# Mutating a nanobody against ribosomal protein L27

The starting design was a nanobody that sat against the strands, neighbouring loops and C-terminal tail of ribosomal protein L27 from Monodopsidaceae, using its framework as well as its CDRs. All structures here were predicted, and the outcomes come from scoring their interfaces, with nothing measured.

Target sequence: MGIIKPGKVVVVLAGRYAGKKAVVVKALDEGSVDKRFPHAIVCGIDVAPRKVTRSMNKKTIKRKSKVKPFVKAINYTHILPTRYVVDIDLKKAEEPTDDRKALKRAIRKTLEERYLDQASIAAKSERKSQGTAYFYKKLRF

Starting nanobody: QVQLQESGGGLVQAGGSLRLSCAASGNTSDLNYMGWYRQAPGKEREFVAAIDRGGRTYYADSVKGRFTISRDNAKNTVYLQMNSLKPEDTAVYYCASLDLDYWGQGTQVTVSS

Predicted starting complex, target first:
């Protein structure tokens, strides 16, 4: 069993986002005041980006790289930790917010920018981006 | 490097039972999670059940209490016991290890009313 910690890629097992990949943002092994069970704050990918290539024009790249994210607190029994870890700055999702739409837009921007940077890195060295590539890849569901 | 082979699918009447098997071969030392996923016609694949090397199990809400996943580490085989089957359980069932992205070819389960 993998360790649930910030940066760990997990697969959601239950609920609306079952089958989707997410990254642990904050691990609450002993729960919190309002959730007294082990849970994690995760940022995940509801709709994955499509493949982009260097030959595509900027309009096509922008269209294909769109990501629909989610941010959710999920019980440890409903996530499957993988071996993969990613280094994506999602700290803004660690704390509760009154403006969840703004948070979601910021997370979307971060994820889309990282995806495009990962695609450029993969063109140069695919080996160094395997965890990030796994995170963005839609499962063969 | 790893091949997953499902077996045990078939046609069964509602309320009946089936036992699926998934045998892993090749370099199996890295297999941690093994699980079952299913895809009904016109739908996306969905999670059914998973078991880790230590025996911890995970189930989709739709199958809890009816399906049981188990693992025989000596045989590198994972089983899915499916009881109280419903027509909604009709699908192709795939064995998979998600963190290595290995998938079997699938086995058809058809539950008639």
């Amino acid at each position: 069993m993998g360790i649930i910690k910030p940066g760990k890629v997990v697969v959601v097992l239950a609920g609306r986002y079952a089958g989707k990949k997410a990254v642990v943002v904050k691990a609450l092994d002993e729960g919190s005041v309002d959730k007294r069970f082990p849970h994690a704050i995760v940022c995940g990918i509801d709709v994955a980006p499509r493949k982009v290539t260097r030959s595509m024009n900027k309009k096509t790249i922008k269209r294909k790289s769109k990501v629909k994210p989610f941010v959710k607190a999920i019980n440890y029994t409903h996530i499957l930790p993988t071996r993969y870890v990613v280094d994506i700055d999602l700290k803004k999702a660690e704390e509760p917010t009154d403006d969840r739409k703004a948070l979601k837009r910021a997370i979307r921007k971060t994820l889309e920018e990282r995806y495009l940077d990962q695609a450029s890195i993969a063109a140069k060295s695919e080996r160094k981006s395997q965890g990030t590539a796994y995170f963005y890849k839609k499962l063969r569901f | 490097q790893v091949q997953l082979q499902e077996s045990g699918g078939g046609l069964v009447q509602a309320g009946g039972s089936l036992r699926l098997s998934c045998a892993a071969s090749g370099n199996t030392s890295d297999l941690n999670y093994m699980g079952w996923y299913r895809q009904a016609p016109g739908k996306e694949r969905e999670f059914v059940a998973a078991i880790d090397r230590g025996g911890r199990t995970y189930y989709a809400d739709s199958v809890k209490g009816r399906f049981t996943i188990s693992r025989d580490n000596a045989k590198n085989t994972v089983y899915l016991q499916m009881n109280s089957l419903k027509p909604e359980d009709t699908a192709v069932y795939y064995c998979a290890s998600l963190d290595l992205d290995y998938w079997g070819q699938g086995t058809q389960v058809t539950v008639s009313s």

Numbering is sequential along each chain and follows no antibody scheme. In CDR3, Leu98 lay against target Val11 and Leu139, Asp99 and Leu100 ran alongside target Thr82 to Tyr84, and Asp101 paired with target Lys137 and Arg140. Framework Tyr37, Arg45 and Trp103 gathered around the target's terminal Phe141, while binder Tyr33, Phe47 and Tyr58 covered target Leu13, Thr77, Leu80 and Pro81.

## 1. Leu98→Glu

Leu98→Glu, in CDR3, was predicted to weaken binding greatly. The leucine had rested on target Val11 and Leu139, its backbone hydrogen-bonded to target Tyr134, and the mutant could not be placed reliably. Burying a carboxylate among those nonpolar groups was probably too costly.

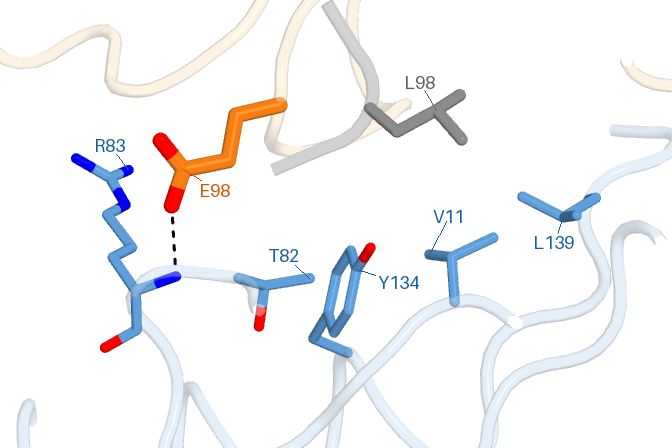
Leu98→Glu, with the old side chain gray, the new one orange, and target residues including Val11, Tyr134 and Leu139 blue. Here and below, any dashes link polar atoms that lie close in one sampled model; the text follows the consensus of the predictions, so the two can differ.

## 2. Asn32→Leu/Asp99→Phe

The candidate carrying Asn32→Leu/Asp99→Phe was far inferior by the score. Asn32 in CDR1 had only grazed target Met1, whereas Asp99 had touched target Thr82 and made a backbone hydrogen bond to target Tyr84. No convincing complex emerged. A phenyl ring may suit that polar stretch poorly, but either mutation could be responsible.

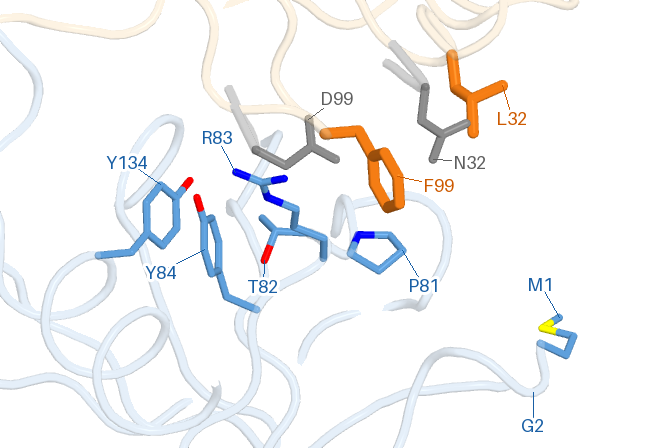
Asn32→Leu/Asp99→Phe with target Met1, Thr82, Arg83 and Tyr84.

## 3. Asp30→Ala/Tyr33→Arg

With Asp30→Ala/Tyr33→Arg in CDR1, predicted binding was much weaker. Asp30 had bonded through its backbone to target Arg83, and Tyr33 had covered target Leu80 and Pro81; afterwards the docking was uncertain. Putting a charge on that nonpolar patch is a plausible cause, although it was not tested alone.

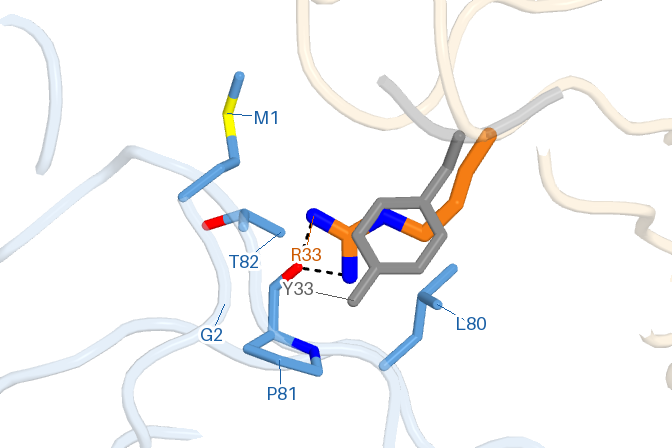
Tyr33→Arg with target Leu80, Pro81 and Thr82.

## 4. Leu100→Tyr

Leu100→Tyr, in CDR3, was predicted to destabilize the complex severely. Leucine had leaned on target Arg83, and tyrosine left no dependable arrangement to inspect. The loop may have lacked room for the ring.

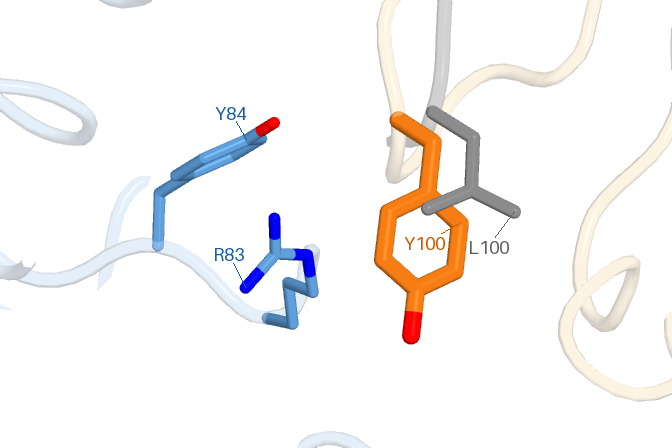
Leu100→Tyr beside target Arg83 and Tyr84.

## 5. Asp99→Glu

Asp99→Glu was predicted to strengthen binding, and this candidate replaced the starting nanobody as the best design so far. Glutamate kept the contact with target Thr82 and gave up the backbone bond to target Tyr84. It now lay along target Arg83, forming a salt bridge with its side chain and a hydrogen bond to its backbone. The extra methylene presumably let the carboxylate reach a better position.

Elsewhere, binder Asp101 gained a hydrogen bond to the backbone of target Arg140, while binder Arg56 and Tyr58 left target Met1 and Leu13, respectively.

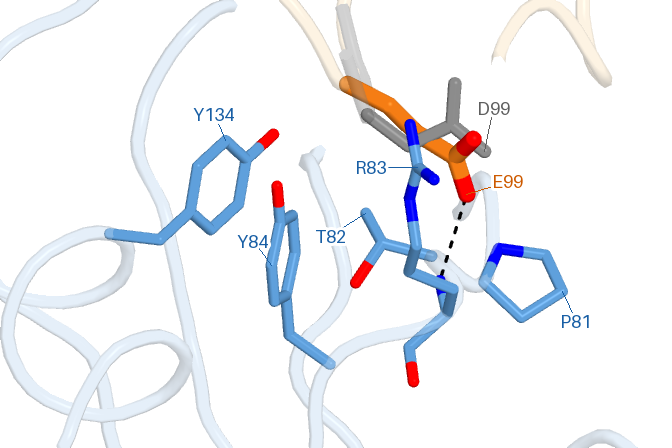
Asp99→Glu with target Thr82, Arg83 and Tyr84.

## 6. Leu100→Val

Added to the Glu99 design, Leu100→Val made predicted binding much weaker. Leucine had by now only skimmed target Arg83 and Tyr84, and valine just brushed the arginine. Yet the nanobody shifted: its Asp30 lost the bond to target Arg83 and its Leu98 left target Val11 and Phe141, although its Tyr58 regained target Leu13. The β-branched valine may have altered the conformation of CDR3.

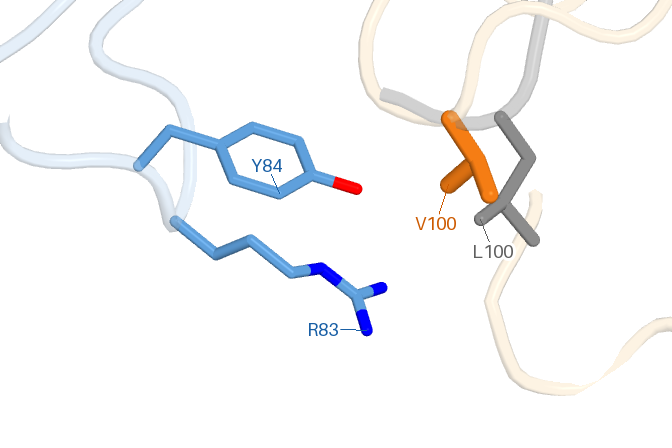
Leu100→Val beside target Arg83 and Tyr84.

## 7. Asp30→Ser

Asp30→Ser was inferior by the score to the best design so far. Both residues made the same backbone hydrogen bond to target Arg83, so the contacts do not explain the difference. A longer-range attraction between acid and arginine is one possibility.

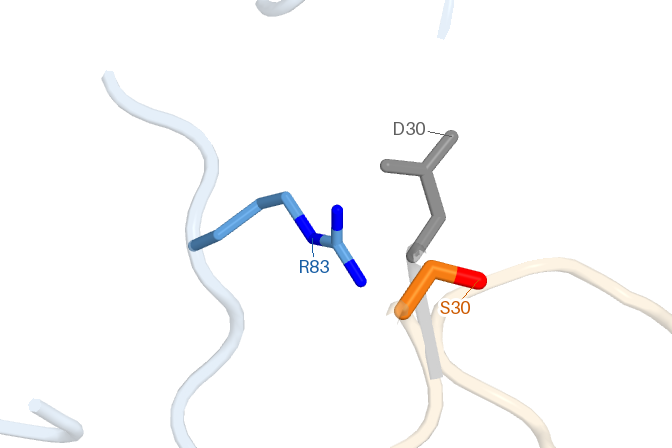
Asp30→Ser with target Arg83.

## 8. Asp101→Phe

The CDR3 mutation Asp101→Phe was predicted to weaken binding sharply. Aspartate had held target Arg140 through a salt bridge and hydrogen bonds while touching target Leu139. Phenylalanine merely rested against target Lys21, Lys137 and Leu139. The nanobody moved, taking its Tyr37 and Leu98 off target Phe141 and breaking the bond from its Asp30 to target Arg83. The acid probably helped hold the target's tail in register.

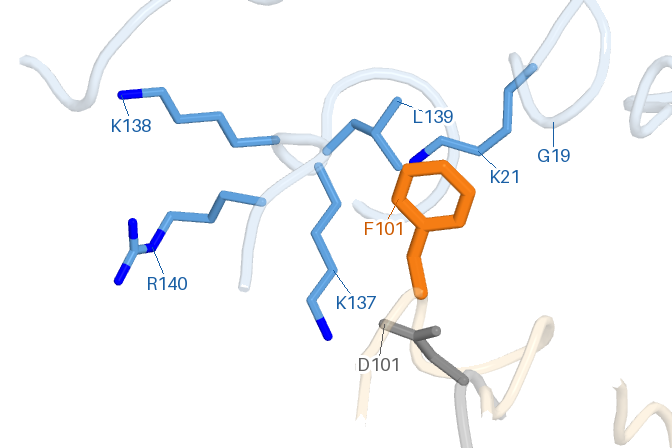
Asp101→Phe with target Lys21, Lys137, Leu139 and Arg140.

## 9. Asp30→Trp/Tyr58→Glu

Asp30→Trp/Tyr58→Glu proved far inferior by the score. Previously Asp30 had bonded to target Arg83 and Tyr58, in CDR2, had lain on target Leu80; the candidate had no trustworthy binding mode. Added bulk in CDR1, a charge beside the target leucine, or both could account for this.

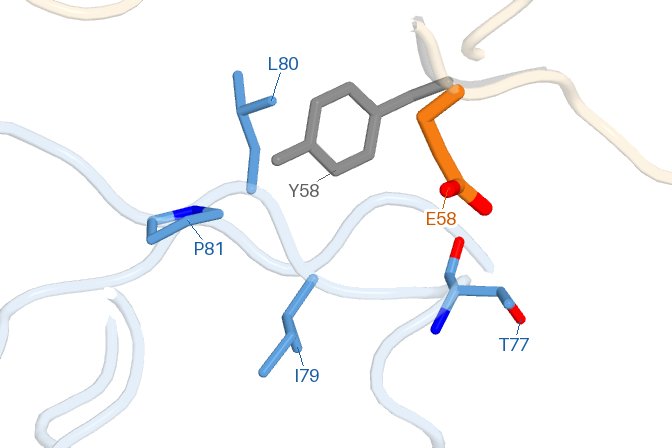
Tyr58→Glu, laid onto the earlier design's pose, with target Thr77, Ile79, Leu80 and Pro81.

## 10. Leu100→Gly/Tyr102→Trp

With Leu100→Gly/Tyr102→Trp in CDR3, predicted binding was stronger, and both mutations joined Glu99 in the best design so far. Glycine made no consistent contact where leucine had skimmed target Arg83 and Tyr84. Tryptophan, like the tyrosine before it, scarcely reached target Arg140. These contacts leave the gain unexplained. Glycine may have eased the turn of the loop, but neither mutation was tried separately.

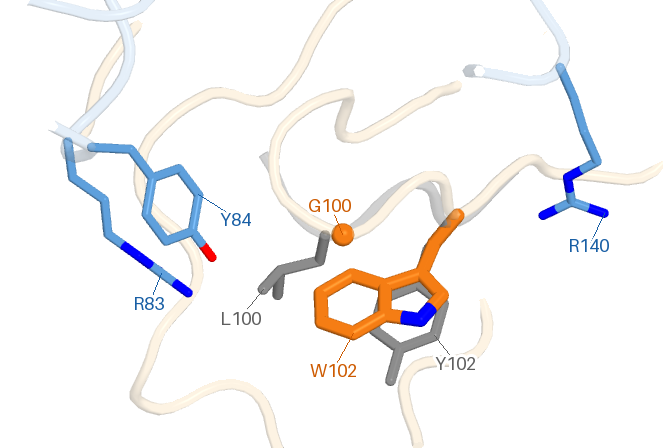
Leu100→Gly/Tyr102→Trp with target Arg83, Tyr84 and Arg140.

## 11. Tyr33→Ile/Glu99→Tyr

Tyr33→Ile/Glu99→Tyr was predicted to destabilize the updated complex greatly. Tyr33 had covered target Leu80 and Pro81 and hydrogen-bonded to the proline's backbone, while Glu99 had gripped target Arg83. The mutant's placement was unreliable. With an aromatic contact and a charge pair disturbed together, the loss cannot be assigned to either.

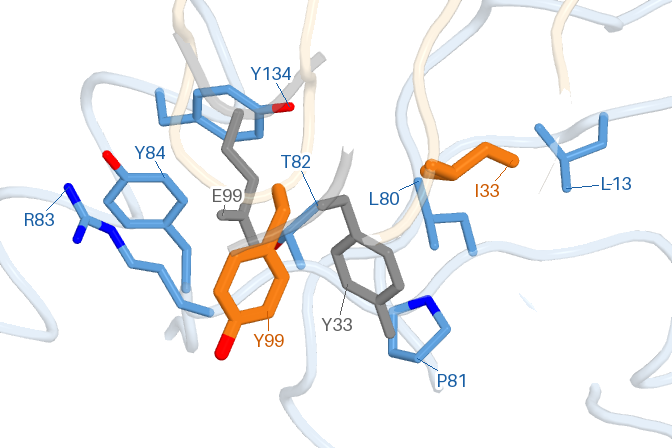
Tyr33→Ile/Glu99→Tyr with target Leu80, Pro81, Thr82 and Arg83.

## 12. Arg56→Gln/Leu98→Ala

After Arg56→Gln/Leu98→Ala, predicted binding was far weaker. Arg56 in CDR2 had only grazed target Ile3, but Leu98 had nestled against target Val11 and Phe141. No well-defined complex remained. Shortening the leucine is the likelier cause, though the pairing leaves that open.

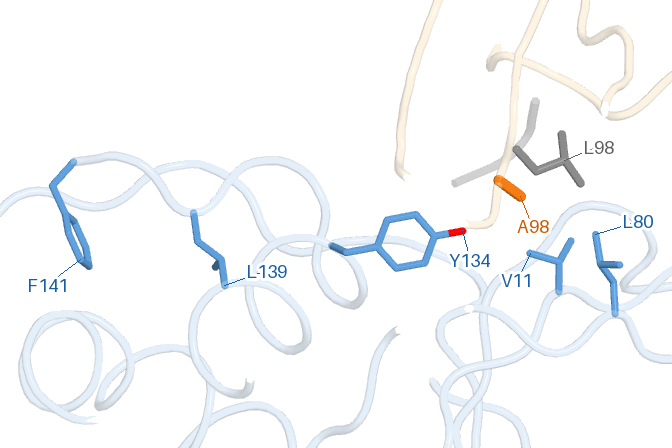
Leu98→Ala with target Val11, Tyr134, Leu139 and Phe141.

## 13. Glu99→His

The Glu99→His candidate was greatly inferior by the score. Glutamate had engaged target Thr82 and Arg83, and with histidine the nanobody found no credible position. Histidine is mostly neutral and cannot replace a salt bridge to arginine, which suggests that this site needs an acid.

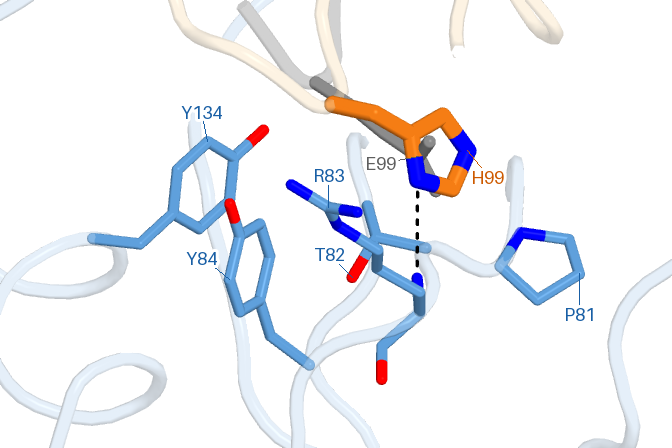
Glu99→His with target Thr82, Arg83 and Tyr84.

## 14. Leu98→Gly

Leu98→Gly was predicted to weaken binding drastically. It removed the side chain that met target Val11 and Phe141, and the docking became uncertain. Glycine could in principle keep the backbone bond to target Tyr134, so lost hydrophobic bulk, perhaps with a looser loop, seems the best explanation. That also fits the glutamate and alanine candidates.

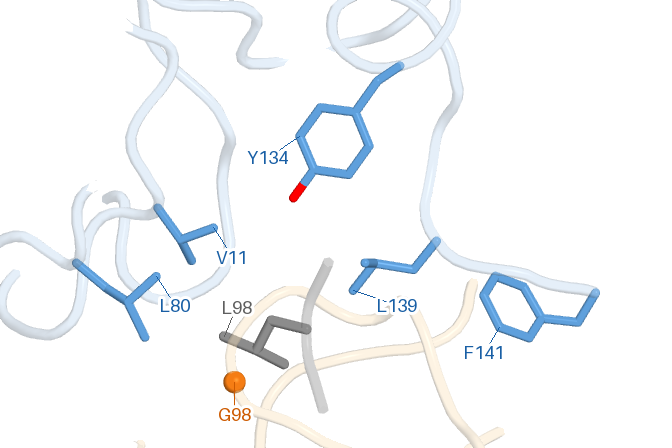
Leu98→Gly with target Val11, Tyr134 and Phe141.

## 15. Glu99→Asp

The reversion Glu99→Asp gave weaker predicted binding. Aspartate still touched target Thr82 and Arg83, and in this background it also formed the salt bridge. However, it traded the hydrogen bond to the arginine's backbone for the earlier one to target Tyr84. Glutamate's advantage therefore seems to lie in reach and geometry, since the charge is the same.

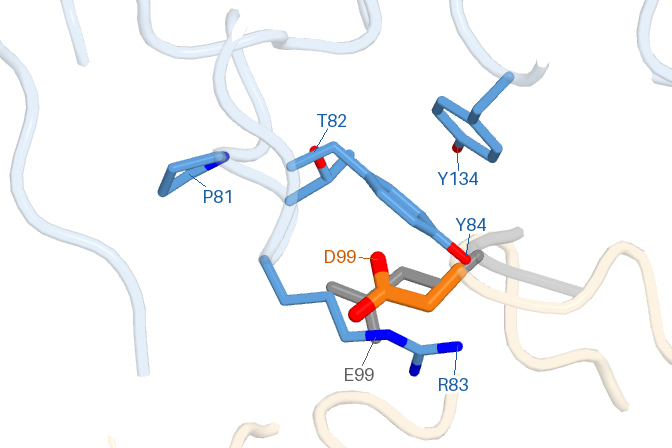
Glu99→Asp with target Thr82, Arg83 and Tyr84.

## 16. Tyr58→Met

Tyr58→Met, in CDR2, was predicted to stabilize the complex and was kept. Tyrosine had lain on target Leu80 and Pro81, whereas methionine settled against target Leu13 and Thr77. Binder Tyr33 lost its hydrogen bond to the backbone of target Pro81. The flexible nonpolar chain may have fitted the neighbouring surface well enough to outweigh that loss.

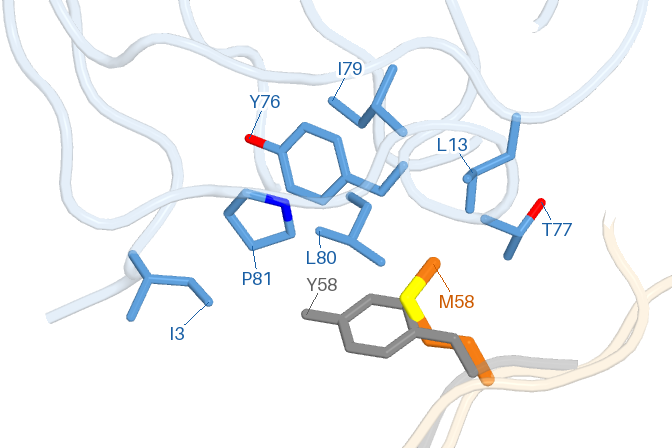
Tyr58→Met with target Leu13, Thr77, Leu80 and Pro81.

## The resulting design and what the target favors

The best design overall carried Tyr58→Met/Asp99→Glu/Leu100→Gly/Tyr102→Trp. It was far superior to the start by the score, and its interface was predicted with confidence.

Final nanobody: QVQLQESGGGLVQAGGSLRLSCAASGNTSDLNYMGWYRQAPGKEREFVAAIDRGGRTMYADSVKGRFTISRDNAKNTVYLQMNSLKPEDTAVYYCASLEGDWWGQGTQVTVSS

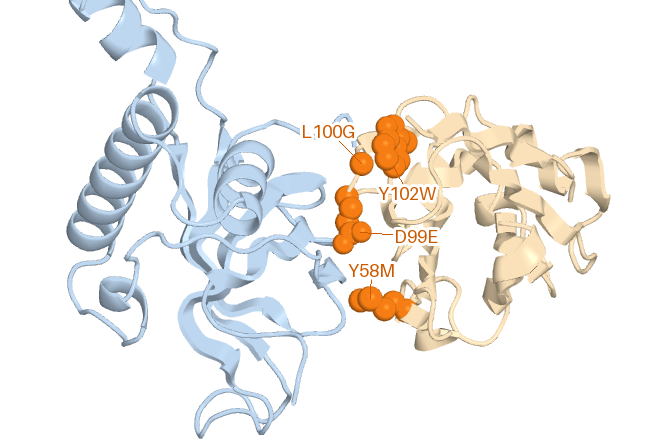
The whole final complex, with the target pale blue, the binder pale orange and side chains that differ from the start as orange spheres.

The predictions favor a CDR3 that combines a hydrophobic anchor with well-placed acids: Leu98 against target Val11 and Phe141, Glu99 on target Arg83, and Asp101 on target Arg140. Around these, they favor nonpolar cover, with Met58 on target Leu13 and Thr77 and probably Tyr33, which was only mutated in pairs, on target Leu80 and Pro81. Framework Tyr37 and Trp103 on target Phe141, and Phe47 on target Leu13, completed the interface but were never varied.

The predictions argue against shrinking or charging binder position 98, replacing the acids at 99 and 101 with rings, or exchanging Asp30 for serine. Binder position 100 needs care despite its slight contact with the target: glycine was favored there alongside Trp102, while tyrosine and valine are best avoided.